# A nanobody against the helical face of HPr

The nanobody covers a largely helical surface of the phosphocarrier protein HPr from Desulfovibrionales. Two helical stretches, one bearing alanines, glutamines and an arginine and the other rich in aliphatic side chains, form the site together with their flanking loops. All structures here, and all judgments of whether a mutation strengthens, weakens or maintains binding, come from computation rather than measurement.

Target sequence: MDTQTNVSETQRQYLTRRVCVVNELGLHARPAARLAQEAQKFSSRILLKAGAQEVDAKSILDILTLAARNGCGLEIMASGEDAAQAVEHLARLFRTKFQEG

Starting nanobody: EVQLLESGGGEVQPGGSLRLSCAASGFTSSYLVESWYRQAPGKQREWVSTILSDGDTFYAESVKGRFTISRDNAKNTLYLQMSSLRAEDTAVYYCAKLVFPGGGIGSGGPVKLYWGQGTLVTVKP

Computed backbone of the complex, before any changes:
Amino acid sequence: MDTQTNVSETQRQYLTRRVCVVNELGLHARPAARLAQEAQKFSSRILLKAGAQEVDAKSILDILTLAARNGCGLEIMASGEDAAQAVEHLARLFRTKFQEG
Amino acid sequence: EVQLLESGGGEVQPGGSLRLSCAASGFTSSYLVESWYRQAPGKQREWVSTILSDGDTFYAESVKGRFTISRDNAKNTLYLQMSSLRAEDTAVYYCAKLVFPGGGIGSGGPVKLYWGQGTLVTVKP
Repeated sequence: MDTQTNVSETQRQYLTRRVCVVNELGLHARPAARLAQEAQKFSSRILLKAGAQEVDAKSILDILTLAARNGCGLEIMASGEDAAQAVEHLARLFRTKFQEG
Repeated sequence: EVQLLESGGGEVQPGGSLRLSCAASGFTSSYLVESWYRQAPGKQREWVSTILSDGDTFYAESVKGRFTISRDNAKNTLYLQMSSLRAEDTAVYYCAKLVFPGGGIGSGGPVKLYWGQGTLVTVKP
């Protein structure tokens, strides 16, 4: 399905998935690094959204600027050939606390 | 008066090694996350490596096993030891520091992100 791939950046079609930060210390540097490492495995453009703030999910420092605490709701947004796979994989990381226990 | 100054870039043959340095001044401490990023011509800037204040290190998959990030606190200098260099490592390398106000996530105002000017690494074909 390729019918809206050329919309402007502000109207770009993203597959989205809501997730929650369940790590007790929040989305701190260690889980942010894990998230960035895993996101880089996909060719899709991947963003994290918290309210009005959107950041590049493939950049650890961008992720950290969200300063997302325990309990913070985020959206994973992906656009590209592997977007569905990316969304599902990254959502699993949130559910498993980025393998911190 | 915060400054980050990278050095150590240059030309190198494939398989060669370089050590990049990032001298920092004007930082007053607390929780810092220190990173290297790189930008190849025509590409977006990409994350390379990060070192945390407790010494834990993280690497992008493309450099894991070949690059080592380290820090000398006495000299206030961040390092990136690069080995087994490949043509695809050609890029301008930037050091970056992220400062959390009040010493941690969620401690108040917006985080502050500082970048150096970059140092060019060219791996000859």

Residues are numbered sequentially along each chain, not by an antibody convention. Each trial mutates the best design so far and is compared with it.

## CDR2 and CDR3 across the site

The first trial, F58T, replaces a CDR2 phenylalanine that rests on target A33. Predicted affinity falls sharply. The variant cannot be placed reliably on HPr, so its contacts are unknown, but threonine is probably too short to cover the helix as the ring does.

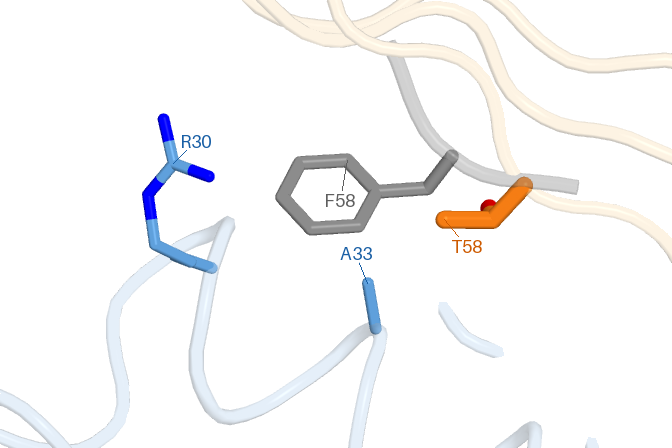
F58T beside target R30 and A33, with the old side chain in gray, the new one in orange and target residues in blue. Each close-up shows one of several predicted models, with close polar atoms joined by dashes; the text counts only contacts that most of the models share.

In CDR3, L98F puts an aromatic ring in place of a leucine lying against target L61 and L64. The mutation is predicted to impair binding. No dependable arrangement of the complex emerges; a rigid ring may fit these target leucines less well than a branched chain.

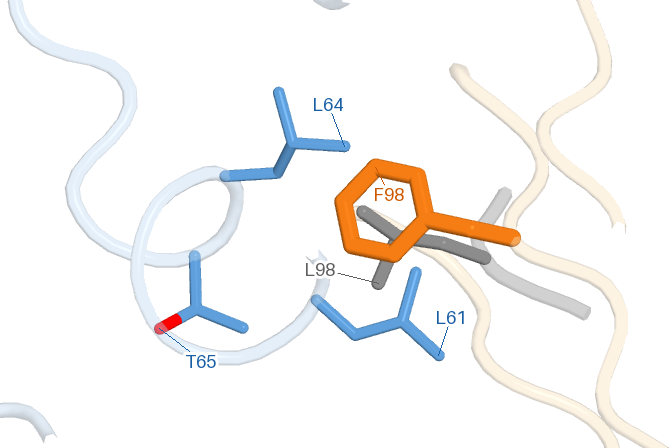
L98F with target L61, L64 and T65.

I105G removes a CDR3 side chain that touches target L27, H28 and A67. This variant is a poorer predicted binder, and its position on the target is uncertain. Glycine presumably gives up nonpolar contact at the edge of the site and may also loosen the loop.

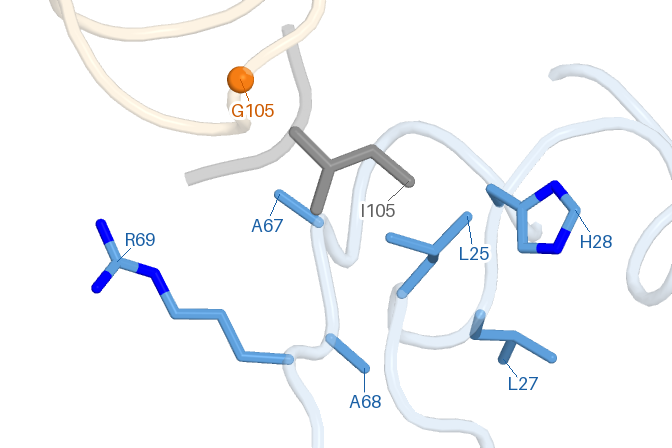
I105G, overlaid on the earlier design's pose, with target L25, L27, H28, A67, A68 and R69.

L98Y returns to the binder leucine that meets target L61 and L64. Predicted affinity drops steeply. There is no trustworthy model of the contacts, but tyrosine may add to the bulk of a ring the cost of burying a hydroxyl among hydrocarbons.

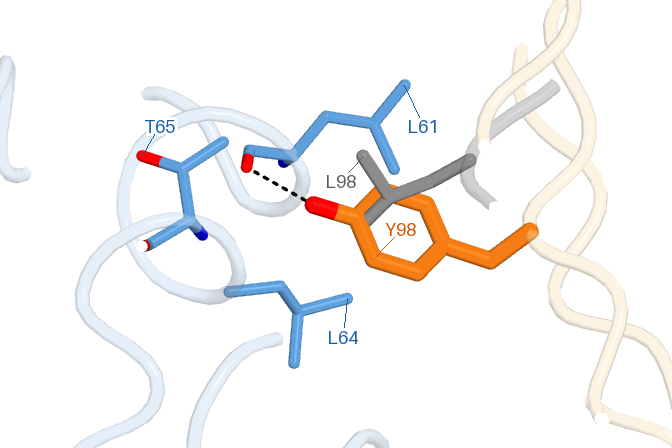
L98Y with target L61, L64 and T65.

L113Y changes another CDR3 leucine, which leans on target L61. The result is a much poorer predicted binder, with no well-defined binding geometry. The space around target L61 may be too confined for a large ring with a polar tip. The starting design remains the best so far.

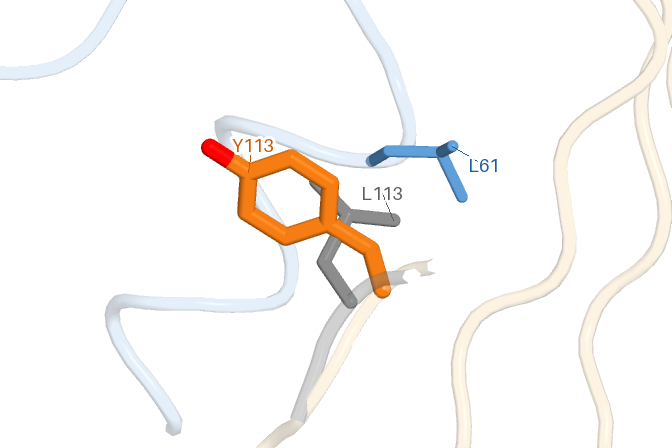
L113Y next to target L61.

## CDR2 along the helix from target A29 to Q40

L52I shifts the branch point of a side chain that contacts target A29 and R30. The mutation is predicted to improve binding and is carried forward. Binder I52 touches only target A29, so added contact does not explain the gain; a β-branched residue may better suit the local backbone.

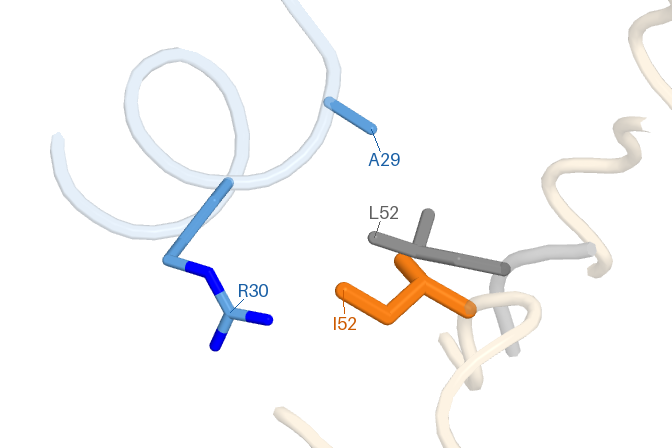
L52I with target A29 and R30.

Y59G strips the ring from a binder residue that makes a backbone hydrogen bond to target Q37. Predicted affinity rises, making L52I/Y59G the best design so far. The hydrogen bond survives, while binder W47 loses its contact with target Q40. The ring appears dispensable, and glycine may let the backbone settle more comfortably.

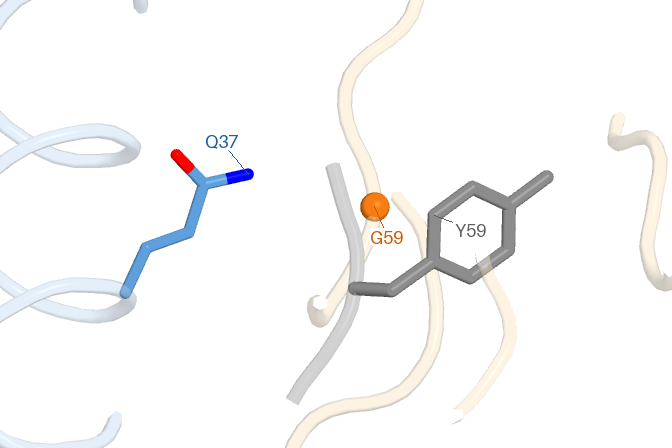
Y59G next to target Q37.

F58Y adds a hydroxyl to the binder ring, which now lies against both R30 and A33 of the target. Predicted binding is essentially unchanged, and phenylalanine stays. Tyrosine touches the same residues, suggesting that the shared ring does the work.

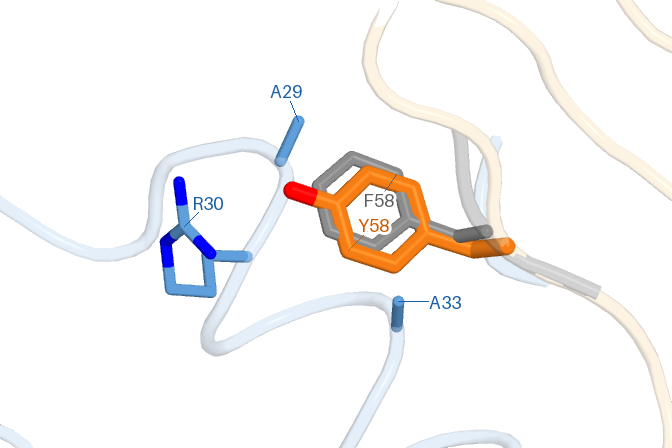
F58Y with target A29, R30 and A33.

## Around target L61, L64 and T65

V111L lengthens a CDR3 side chain in contact with target T65. Predicted affinity holds about level, and the mutation is not kept. Leucine meets the same threonine, its extra carbon apparently finding nothing useful to cover.

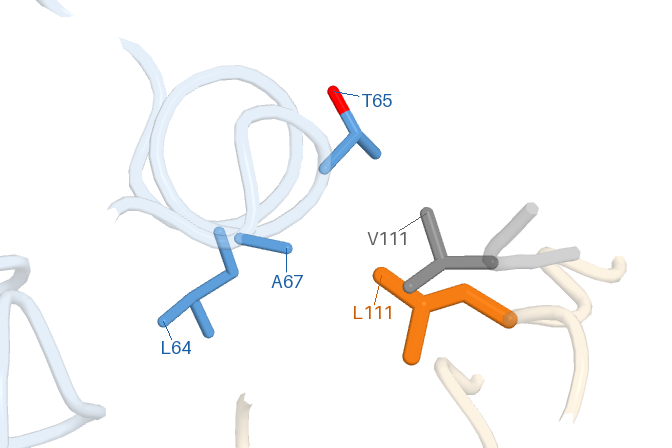
V111L with target L64, T65 and A67.

In CDR1, V33I enlarges a valine that sits against target L61 and L64. The variant is a comparable predicted binder, so valine remains. Isoleucine preserves those contacts, which suggests room for a slightly larger aliphatic group but no reward for it.

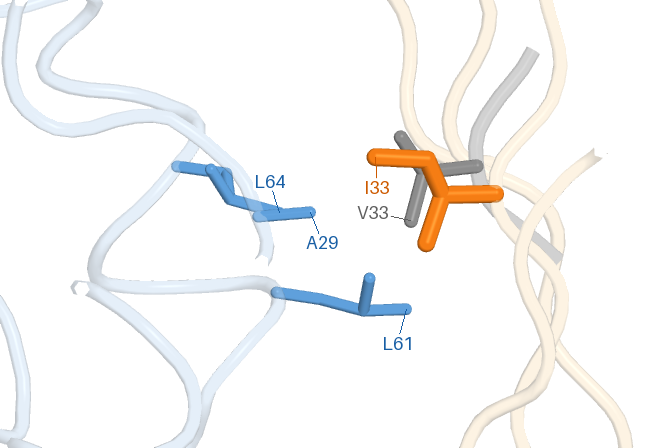
V33I with target A29, L61 and L64.

V111S exchanges the binder valine on target T65 for a small polar residue. Predicted affinity rises, and the mutation joins L52I/Y59G. Serine only grazes target T65, but binder L98 now reaches that residue, and binder W47 gains a backbone hydrogen bond to target Q40. Since leucine makes no difference here, the smaller serine may help by letting other parts of the nanobody seat more closely.

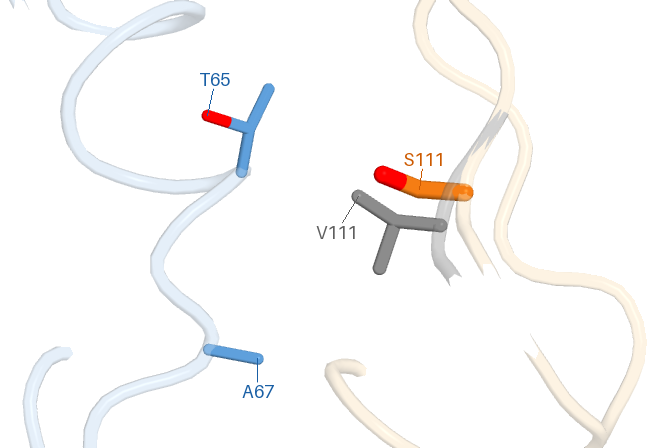
V111S with target T65 and A67.

## The two helices and their rim

I52F places a ring at the CDR2 position that touches target A29. It is predicted to impair binding, and isoleucine is retained. Phenylalanine keeps that contact and extends to target I60 and L64, but binder W47 parts from target A33 and binder F58 from target A29. The ring seems to win its own contacts by displacing its neighbours.

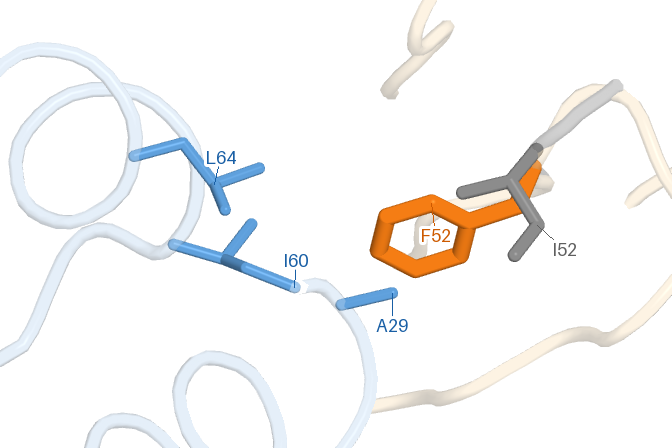
I52F with target A29, I60 and L64.

L98T shortens the binder leucine that now spans target L61, L64 and T65. Predicted affinity falls a long way, and the complex cannot be modelled with confidence. Taken with the aromatic substitutions, this suggests that the position needs both the size and the nonpolar character of leucine.

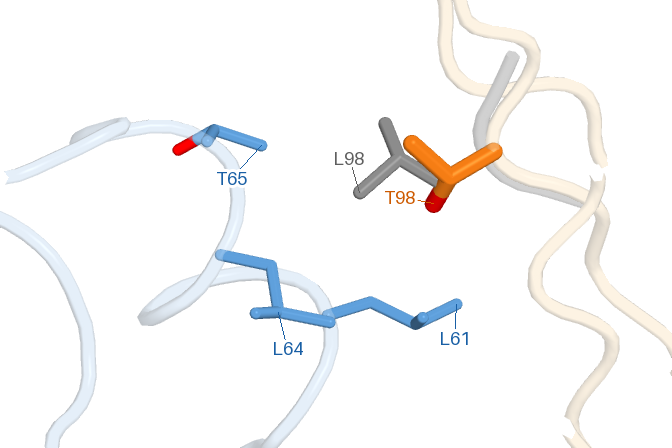
L98T, overlaid on the earlier design's pose, with target L61, L64 and T65.

I105S replaces the CDR3 isoleucine, at this stage resting on target H28. The variant is a poorer predicted binder and is set aside. Serine merely brushes target H28, A29 and L64, while binder W47, F58 and F100 lose contact with target A33, A29 and L64, respectively. As with glycine, a small residue here probably leaves the loop poorly anchored.

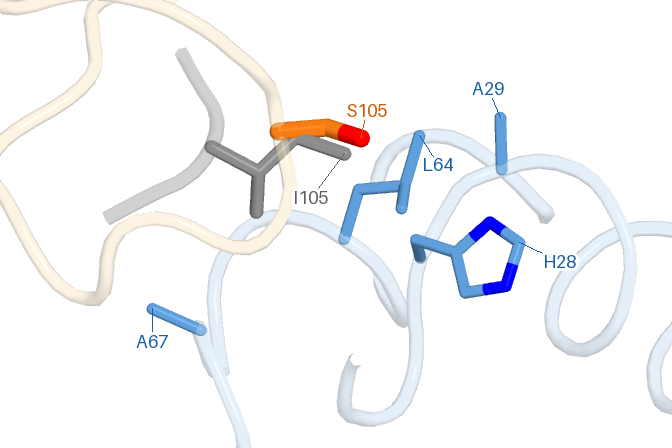
I105S with target H28, A29, L64 and A67.

F58M substitutes a flexible chain for the binder ring, which by now covers target A29, R30 and A33. Predicted affinity falls, so phenylalanine stays. Methionine still reaches the target alanines but not R30. A flat aromatic face probably suits that arginine better, consistent with the tolerance of tyrosine and the cost of threonine.

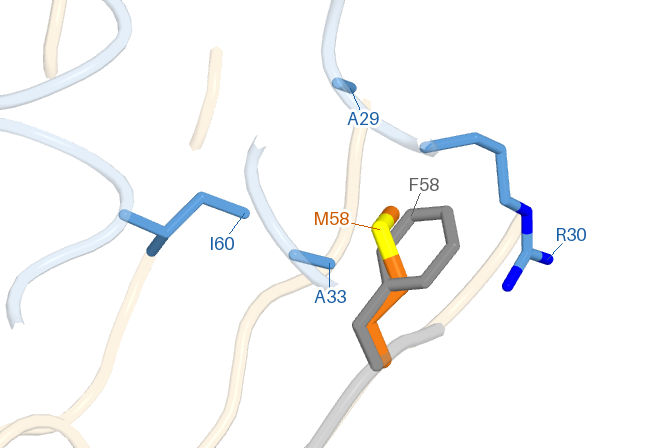
F58M with target A29, R30, A33 and I60.

S30G alters a CDR1 serine that has no persistent contact with HPr. The mutation is predicted to improve binding and is kept. Glycine makes no lasting contact either, and binder L98 ceases to touch target L64. The contacts do not account for the gain, though a change in CDR1 conformation is possible.

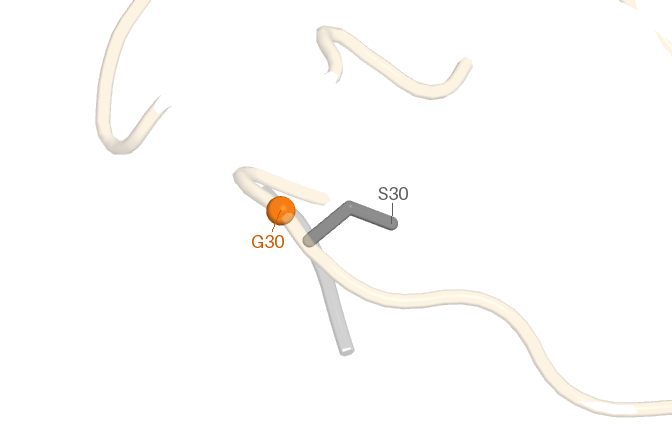
S30G, with no target residue near enough to be drawn.

## The interface as a whole

The best design overall is S30G/L52I/Y59G/V111S, a far better predicted binder than the start, with a confidently modelled interface.

Final nanobody: EVQLLESGGGEVQPGGSLRLSCAASGFTSGYLVESWYRQAPGKQREWVSTIISDGDTFGAESVKGRFTISRDNAKNTLYLQMSSLRAEDTAVYYCAKLVFPGGGIGSGGPSKLYWGQGTLVTVKP

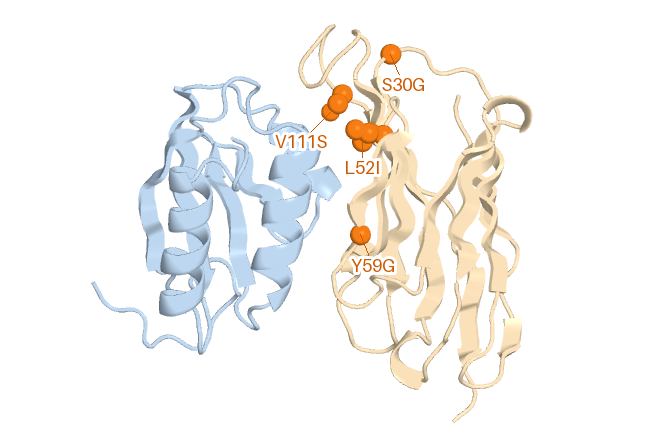
The final complex, with the target in pale blue, the binder in pale orange and the side chains that differ from the start as orange spheres.

The predictions favor a closely fitted nonpolar surface over target I60, L61, L64 and T65. On the binder, leucine is preferred at 98, leucine is preferred to tyrosine at 113, and either valine or isoleucine serves at 33. Binder S35, T50 and F100 also cover this patch, and binder Y37 hydrogen-bonds to target S59 and the backbone of target L61, although no trial tests these positions.

Along the other helix, the predictions favor an aromatic ring at binder 58, over target A29, R30 and A33, and isoleucine at binder 52. Binder W47, which bridges the helices, and binder D56, which forms a salt bridge with target R30, are likewise modelled but untested. At the rim, binder 105 does best as isoleucine against target H28 and A67, whereas small residues are favored at binder 30, 59 and 111.

The changes to avoid in the binder, according to the predictions, are aromatic rings at 52, 98 and 113, small or polar replacements at 98 and 105, and loss of the ring at 58.